Antibody Fv designs against a Pseudomonadota transcriptional regulator

Target, a transcriptional regulator from Pseudomonadota: MSLNNVYQKAEETAAYLTVLANAKRIEIVCLLEDSEFSVGALADKVHLSQSALSQHLAKLRSQGLVATRRDGQTIYYRLACPLATRLLTMMQDDEQQLTH

Starting Fv, with each chain numbered sequentially: VH: QVQLVQSGSEVKKPGASVTVSCKASGYTFTSYNMHWVRQAPGQGLEWIGWIDPEDGDTNYGQKFEDRVSMTRETSISTAYMELRSLRSDDTAVYYCLTLSLIFRPGRDYWGQGTLVTVSS VL: DIQMTQSPSTLSASVGDRVTITCRASQTVDKWLAWYQQKPGKAPNILIYKASKLQNGVPARFSGGGSGTEFTLTISGLQPDDFATYYCQQTFSRRTTFGQGTKVEIK

The two are predicted to dock like this:
Amino acid sequence: MSLNNVYQKAEETAAYLTVLANAKRIEIVCLLEDSEFSVGALADKVHLSQSALSQHLAKLRSQGLVATRRDGQTIYYRLACPLATRLLTMMQDDEQQLTH
Amino acid sequence: QVQLVQSGSEVKKPGASVTVSCKASGYTFTSYNMHWVRQAPGQGLEWIGWIDPEDGDTNYGQKFEDRVSMTRETSISTAYMELRSLRSDDTAVYYCLTLSLIFRPGRDYWGQGTLVTVSS
Amino acid sequence: DIQMTQSPSTLSASVGDRVTITCRASQTVDKWLAWYQQKPGKAPNILIYKASKLQNGVPARFSGGGSGTEFTLTISGLQPDDFATYYCQQTFSRRTTFGQGTKVEIK
């Protein structure tokens, strides 16, 4: 393993985790785990303005955590990162086991 | 320990305004919306609105849009709800609360309530 | 705004009874429904969130069911501590709303 490769992985991991280090972005990722949502529907569920939500979605897109698809005039968001799914499962399973 | 500590009870005349404060501790104040809910004597819960403490954005119930203002001061982790043009049917206990119901475990934290009495 | 209608408004029951409270939404709220218990002079406390998820520390005799527009709160084996008022709340919309409440009284 090259030393250069180790630095790139650490930086990439840090950037990824930095985007997840926000309570509202964690909630957005939780909502997208099994369902796609439009911006308006996501804003409703996380109780944000569409403007504030769009800023969070842009950050999530920048790290590949979410992706979009178009259906007519509507843009839908979906979870696009298998690591995010596993992380959420670990966190939810740990909470479930701790809180039974 | 999460705590929401509200200002004391108030007695007001019709036409006046009231401001109820809610001081938060035990969590990052800007991470969750602060909701306001009231309960008239012997009645159910009525949602008034929320404020996003991060940017000060608000969303009010239709019934309250023209009479309520919600603000916050992040440096002291405190939210404020002002209700103007008070009427006798605004007599109620006013609660602040946070909700975290999307992530597991679900959590609700309620202030102790503030009784506002409007009488002539 | 989404209207939440509870039934019954008042329910008389004895310790040990199985009671069911219904909450109906004026439009779909998917699974985004919570149930609260309130005792006189106290703020409400959450029992159930996401229609069926039991909050930590809430006794297993409480359960929630339903989705879309029809929801239930069930208490299996009513205890003295359960005589209280119960509210449903939808969190599907930015403009969250509560049901009118159901008072569970001792028979």
């Amino acid at each position: 393993m090259s030393l250069n490769n180790v630095y790139q992985k650490a930086e990439e991991t840090a950037a990824y985790l930095t985007v997840l280090a926000n309570a509202k972005r964690i909630e957005i990722v939780c909502l997208l785990e099994d369902s796609e949502f439009s911006v308006g529907a996501l804003a409703d569920k996380v109780h944000l303005s569409q403007s504030a939500l769009s800023q969070h979605l842009a950050k999530l897109r920048s790290q590949g955590l979410v992706a979009t698809r178009r259906d007519g005039q509507t843009i839908y968001y979906r979870l696009a990162c298998p690591l995010a799914t596993r992380l959420l499962t670990m966190m939810q399973d740990d909470e479930q086991q701790l809180t039974h | 320990q999460v705590q929401l500590v509200q200002s004391g009870s108030e007695v007001k005349k019709p036409g006046a305004s009231v401001t109820v404060s809610c001081k938060a501790s035990g969590y990052t104040f800007t991470s969750y919306n602060m909701h306001w809910v009231r309960q008239a004597p012997g009645q159910g819960l009525e949602w008034i609105g929320w404020i996003d403490p991060e940017d000060g954005d608000t969303n009010y119930g239709q019934k309250f849009e023209d009479r309520v203002s919600m603000t916050r001061e992040t440096s002291i982790s405190t939210a404020y709800m002002e209700l103007r043009s008070l009427r006798s049917d605004d007599t109620a206990v006013y609660y602040c609360l946070t909700l975290s119901l999307i992530f597991r475990p679900g959590r609700d934290y309620w202030g102790q309530g503030t009784l506002v009495t409007v009488s002539s | 705004d989404i209207q939440m209608t509870q039934s019954p408004s008042t329910l008389s029951a004895s310790v040990g009874d199985r009671v069911t409270i219904t909450c109906r939404a004026s439009q779909t709220v998917d699974k985004w429904l919570a149930w609260y218990q309130q005792k006189p002079g106290k703020a409400p406390n959450i029992l159930i969130y996401k229609a069926s998820k039991l909050q930590n520390g809430v006794p297993a005799r409480f359960s929630g069911g339903g989705s879309g527009t029809e929801f239930t709160l069930t208490i299996s084996g009513l205890q003295p501590d359960d005589f209280a008022t119960y509210y449903c709340q939808q969190t599907f919309s930015r403009r969250t709303t509560f049901g009118q409440g159901t008072k569970v009284e001792i028979k």

All structures and outcomes here were computed from modeled interfaces, so statements about binding are predictions, not measurements.

Design 1. The starting Fv received heavy-chain T28I and G106P and light-chain D30E, at positions that had no steady contact with the target. The calculation favored the result, which became the best design so far. The new side chains made no steady contact either, but heavy-chain E54 gained a hydrogen bond to target N22, heavy-chain F103 packed against target E27, and the backbone of light-chain F92 bonded to target K45. The effect may have been indirect, perhaps through proline stiffening CDR-H3, though no change was tested alone.

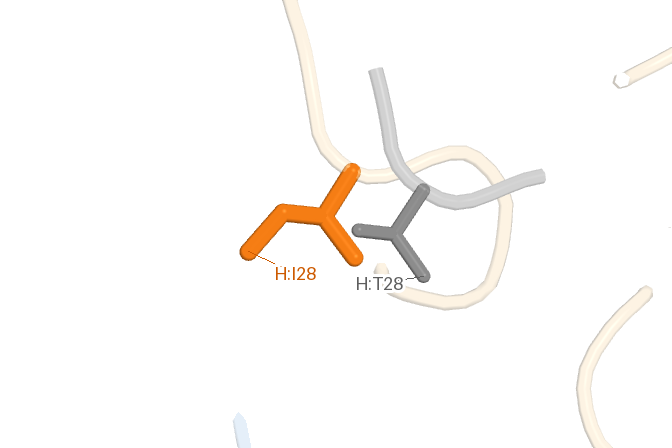
Heavy-chain T28I, with the old side chain gray and the new one orange; target residues, blue in the close-ups, are too distant to appear here. These views use one predicted model apiece and draw its polar contacts as dashes; the discussion ignores those that don't recur across predictions.

Design 2. Light-chain S93R replaced a CDR-L3 serine that only grazed target D44 and H47. The calculation was indifferent, and design 1 remained the best so far. The arginine formed a salt bridge with D44. Light-chain R94 had paired with that aspartate from the start, so another positive charge may have added little.

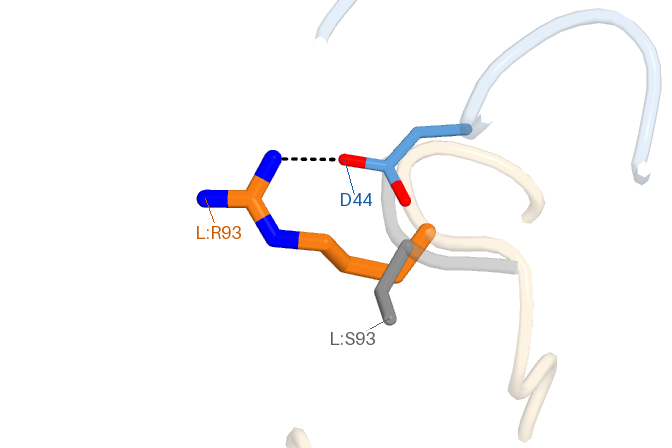
Light-chain S93R beside target D44.

Design 3. Heavy-chain T30L and I102V were added to design 1. T30 had brushed target K24, while I102, in CDR-H3, had packed against the helical target residues E27, L31 and V46. The pair was disfavored and dropped. L30 made no steady contact, V102 no longer packed on V46, and the bond from heavy-chain E54 to target N22 disappeared. Valine is a carbon smaller than isoleucine and plausibly underfilled the site, although T30L may have contributed.

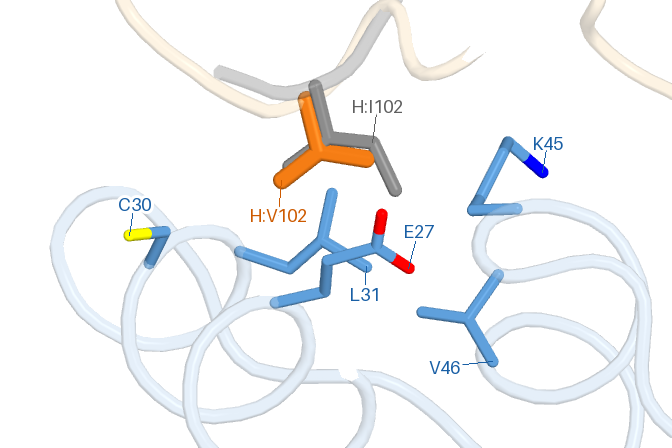
Heavy-chain I102V among target E27, C30, L31, K45 and V46.

Design 4. Heavy-chain R104Y was combined with light-chain T91L and S93A. R104 had no steady contact, T91 lay lightly against target D44, K45 and H47, and S93 grazed D44 and H47. The calculation disfavored this set relative to design 1. Y104 packed on target E95, L91 packed on H47, and the A93 backbone bonded to H47. Heavy-chain F103 picked up target L88, but all the contacts gained in design 1 were lost. The larger groups may have nudged neighboring loops out of position.

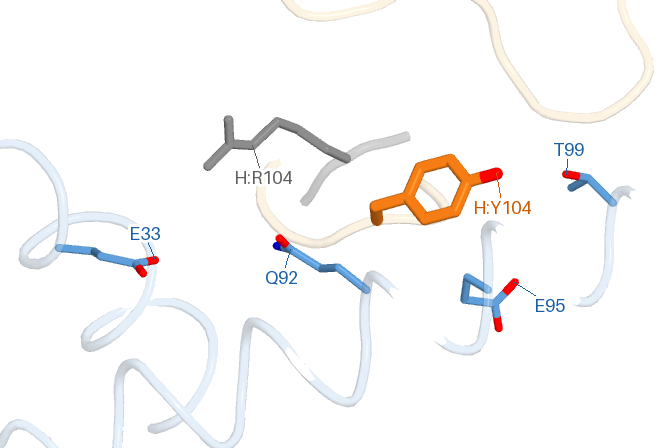
Heavy-chain R104Y near target E33, Q92, E95 and T99.

Design 5. Heavy-chain D57E, at a CDR-H2 aspartate that hydrogen-bonded to target S49, was paired with light-chain S93R, at the serine near D44 and H47. The calculation rated this about level with design 1, which was kept. R93 again formed a salt bridge with D44, while the longer E57 only skimmed target S49 and S51. Since S93R alone had been neutral, the S49 bond appeared dispensable.

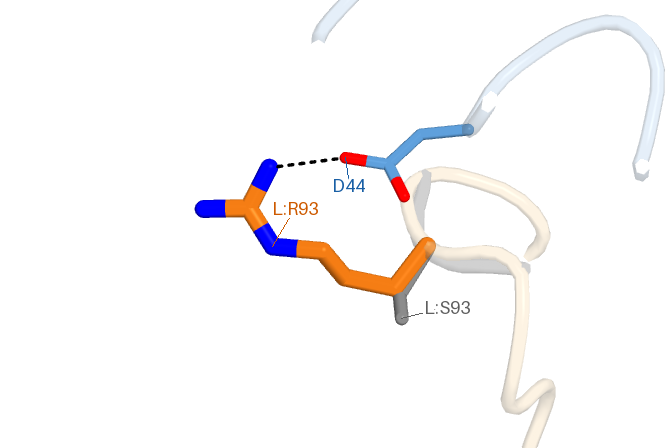
Light-chain S93R with target D44.

Design 6. The changes were heavy-chain W50G and S100T and light-chain S93G. W50 had packed against the target's loop residues H47 and L48, S100 had hydrogen-bonded to target E27, and S93 had been at the edge of D44 and H47. This design was strongly disfavored against design 1, and no reliable binding pose emerged. Removing the broad tryptophan ring was a likely cause, though a branched residue at 100 or a flexible glycine at 93 could also have hurt.

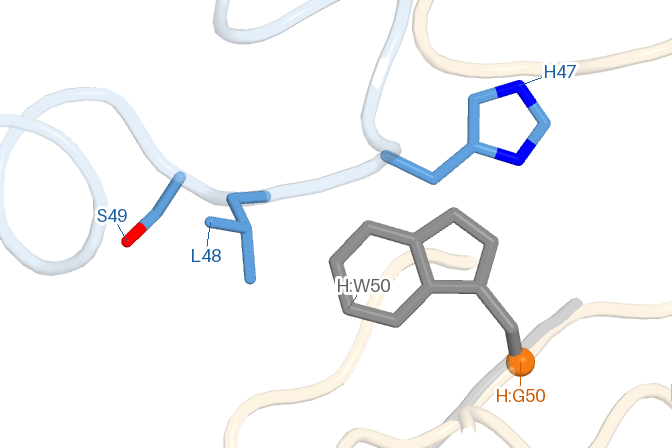
Heavy-chain W50G laid onto the earlier design's pose, with target H47, L48 and S49.

Design 7. Heavy-chain S31A and I102L went in with light-chain S93A. S31 had brushed target A23 and K24, I102 had packed on E27, L31 and V46, and S93 had grazed D44 and H47. Despite their conservative chemistry, the changes were heavily disfavored, leaving design 1 in place. A31 and L102 kept the same partners, the backbones of light-chain A93 and T91 bonded to target H47, and heavy-chain R104 packed on target E95. However, hydrogen bonds were lost from heavy-chain S100 to E27 and from the light-chain F92 and R94 backbones to K45 and D44. Leucine's different branching may have altered how the binder sat, but its own contacts did not explain the drop.

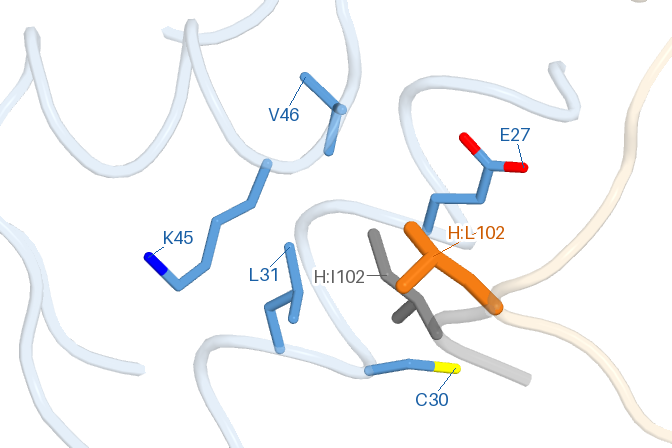
Heavy-chain I102L among target E27, C30, L31, K45 and V46.

Design 8. Heavy-chain Y32D, D57E and F103Y were made together. Y32 had lightly touched target E27, D57 had bonded to S49, and F103 had packed along the helix bearing I26, E27 and C30. The calculation strongly disfavored the combination and could not place it with confidence, so design 1 stood. D57E had been tolerated earlier, which pointed to the other changes. Aspartate at 32 may have been repelled by E27, and the tyrosine hydroxyl may have suited the largely nonpolar patch poorly.

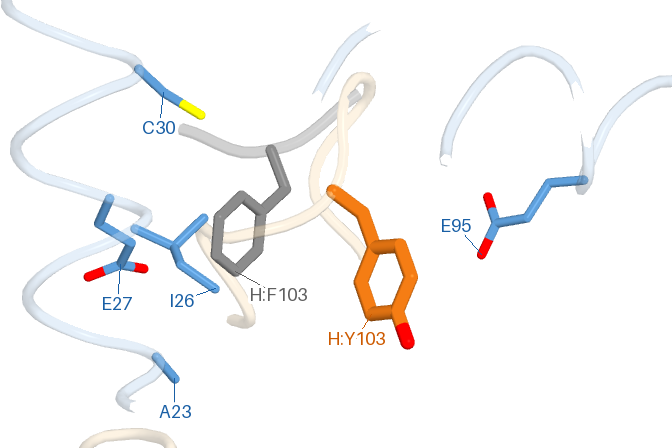
Heavy-chain F103Y laid onto the earlier design's pose, with target A23, I26, E27, C30 and E95.

Design 9. Heavy-chain F103L alone altered the CDR-H3 residue resting on target I26, E27 and C30. It was favored over design 1 and became the best design so far. Leucine kept those partners, and neighboring I102 now also packed on C30. A smaller, still hydrophobic side chain probably let the loop tip settle more snugly against the helix.

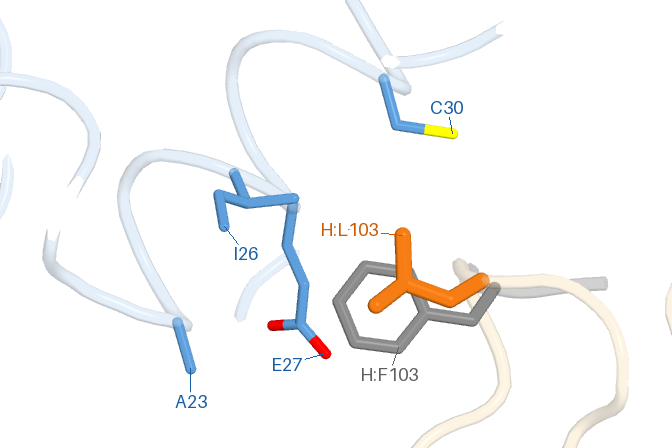
Heavy-chain F103L against target A23, I26, E27 and C30.

Design 10. Design 9 received heavy-chain S31T and E54S and light-chain S93I. S31 had brushed target A23 and K24, E54 had a hydrogen bond to N22 and a salt bridge with K24, and the S93 backbone had bonded to H47. The result was sharply disfavored and set aside. T31 only grazed A23, S54 and I93 had no steady contact, and the pose shifted. Heavy-chain D52 and R104 found new contacts with target H47 and T85, but heavy-chain Y32, N33 and W50 lost their holds on A23, H47 and L48, respectively. Losing the long, acidic E54 may have released an anchor, though it was not changed alone.

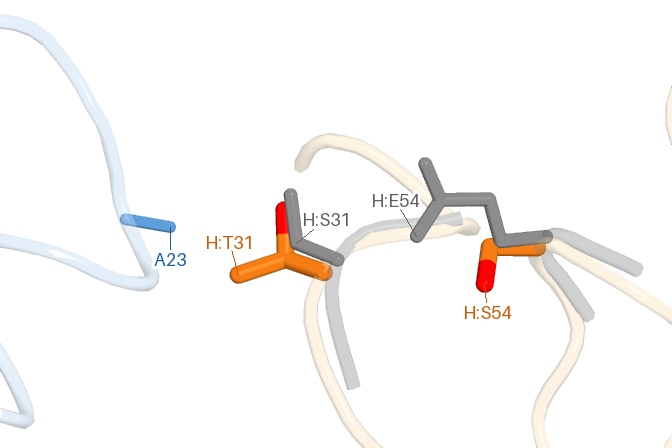
Heavy-chain E54S and S31T near target A23, with the old binder laid onto the new pose.

Design 11. Heavy-chain D55Y accompanied light-chain W32E and T96Y. D55 had just reached target A52, W32 in CDR-L1 had packed on L31 and K45, and T96 had grazed H47. The calculation disfavored this by a wide margin against design 9. Y55 packed on target A52, Q55 and H56, and Y96 packed on and bonded to H47. E32, however, only skimmed K45, while light-chain F92 lost K45 and heavy-chain I102 lost C30. The added contacts probably could not make up for the tryptophan's nonpolar surface, though the tyrosines may also have crowded the interface.

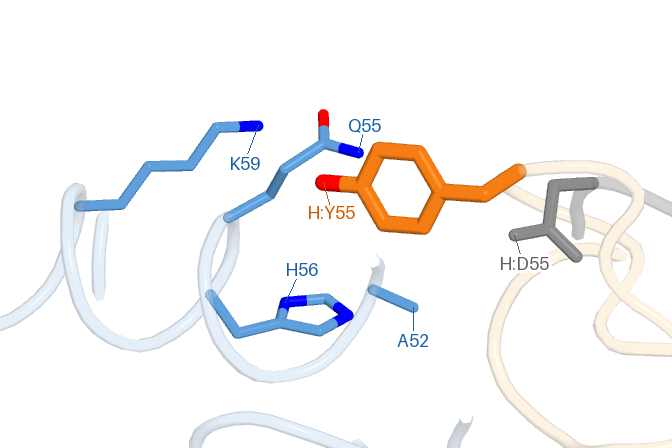
Heavy-chain D55Y near target A52, Q55, H56 and K59.

Design 12. Light-chain T96V changed a CDR-L3 threonine in slight contact with target H47. The calculation showed no clear preference, so design 9 was retained. Valine, similar in shape, grazed H47 in the same way, suggesting that the hydroxyl mattered little. Nearby, light-chain T91 engaged H47 and light-chain E30 paired with K45, while the F92 backbone bond to K45 was lost.

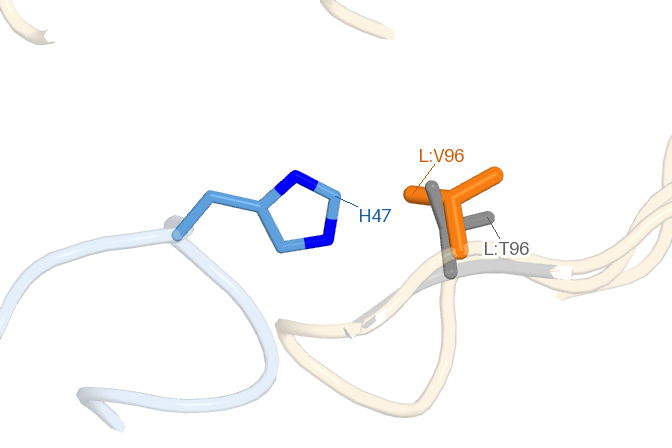
Light-chain T96V beside target H47.

Design 13. Tyrosines entered through heavy-chain S100Y and light-chain E30Y. S100 had hydrogen-bonded to target E27, and E30 had lightly touched K45. Compared with design 9, this was strongly disfavored, and it yielded no dependable pose. The same had happened in design 6, with threonine at 100, so that site may have had room only for a small residue. Both designs carried other changes, however.

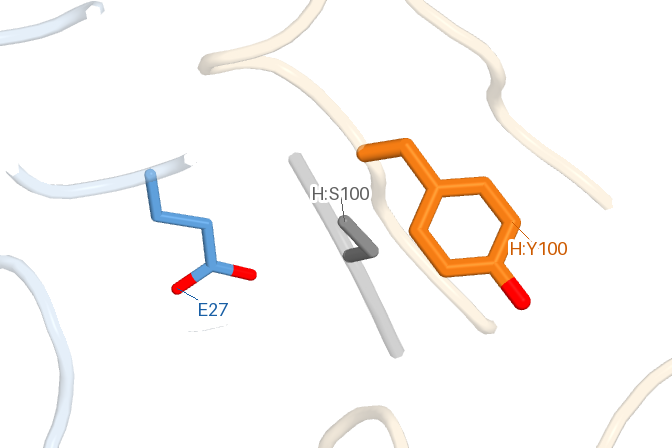
Heavy-chain S100Y beside target E27.

Design 14. Heavy-chain S31R and light-chain S93R replaced a serine brushing target A23 and K24 and one whose backbone bonded to H47. The calculation heavily disfavored the pair, and design 9 stayed the best so far. R93 formed its salt bridge with D44, while R31 only skimmed target A21, A23 and K24. Heavy-chain E54 lost its bond to N22, and I102 lost C30. S93R had been neutral on design 1, making S31R the likelier cause, perhaps through its bulk or its positive charge near K24.

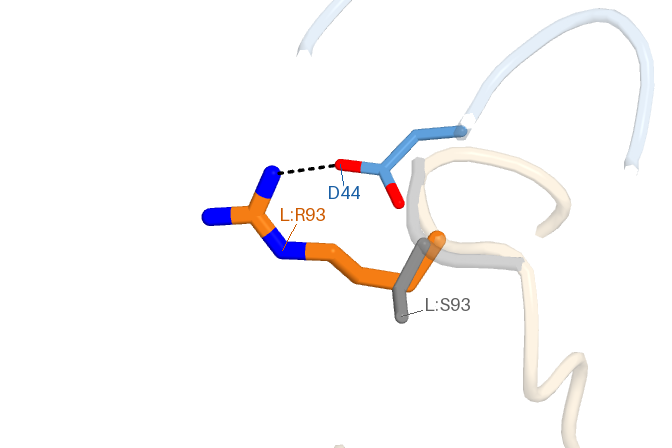
Light-chain S93R next to target D44.

Design 15. Heavy-chain D55N and light-chain F92V were added to design 9. D55 had grazed target A52, while F92 had packed on K45 and bonded to it through its backbone. The calculation favored this design, making it the best so far. N55 still grazed A52, and V92 only brushed D44 and K45. Light-chain E30 gained a salt bridge with K45 and light-chain T96 packed on H47, while heavy-chain D52 lost a salt bridge with K24. Removing the ring may have given the light chain room to settle, but the E30 bridge had also appeared in designs 11 and 12 without an improvement, and neither change was isolated.

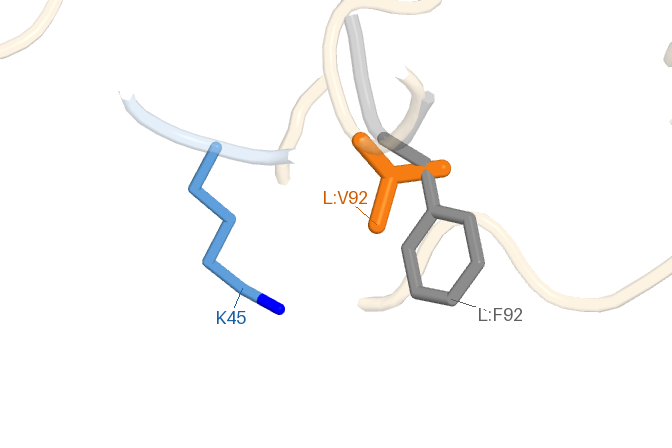
Light-chain F92V beside target K45.

Design 15 was the best overall, with a confidently modeled interface, and was strongly favored over the start. It carried heavy-chain T28I, D55N, F103L and G106P and light-chain D30E and F92V.

Final sequence: VH: QVQLVQSGSEVKKPGASVTVSCKASGYIFTSYNMHWVRQAPGQGLEWIGWIDPENGDTNYGQKFEDRVSMTRETSISTAYMELRSLRSDDTAVYYCLTLSLILRPPRDYWGQGTLVTVSS VL: DIQMTQSPSTLSASVGDRVTITCRASQTVEKWLAWYQQKPGKAPNILIYKASKLQNGVPARFSGGGSGTEFTLTISGLQPDDFATYYCQQTVSRRTTFGQGTKVEIK

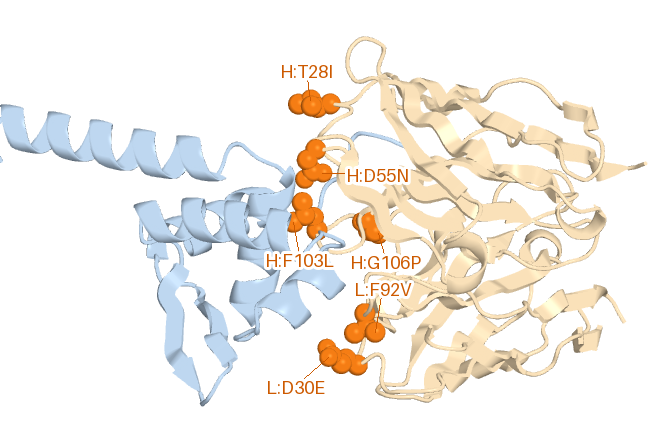
The final complex, with the target pale blue, the binder pale orange and the side chains that differ from the start as orange spheres.

Against this target, the predictions favored a hydrophobic CDR-H3 tip on I26, E27, C30, L31 and V46, with isoleucine at heavy-chain 102 and leucine at 103. Favored designs kept large aromatics at heavy-chain W50, on H47 and L48, and at light-chain W32, on L31 and K45. Target H47 was also held by hydrogen bonds from heavy-chain N33 and the CDR-L3 backbone. The polar partners in the best design were a small heavy-chain S100 for target E27, an acidic heavy-chain E54 for N22, a basic light-chain R94 for D44 and an acidic light-chain E30 for K45.

The predictions argued against removing either tryptophan, enlarging heavy-chain S100, replacing heavy-chain S31, E54 or I102, and placing like charges near target E27 or K24. These cautions came from combined changes and remained inferences. Extra contacts, such as another salt bridge to D44, brought no predicted benefit by themselves.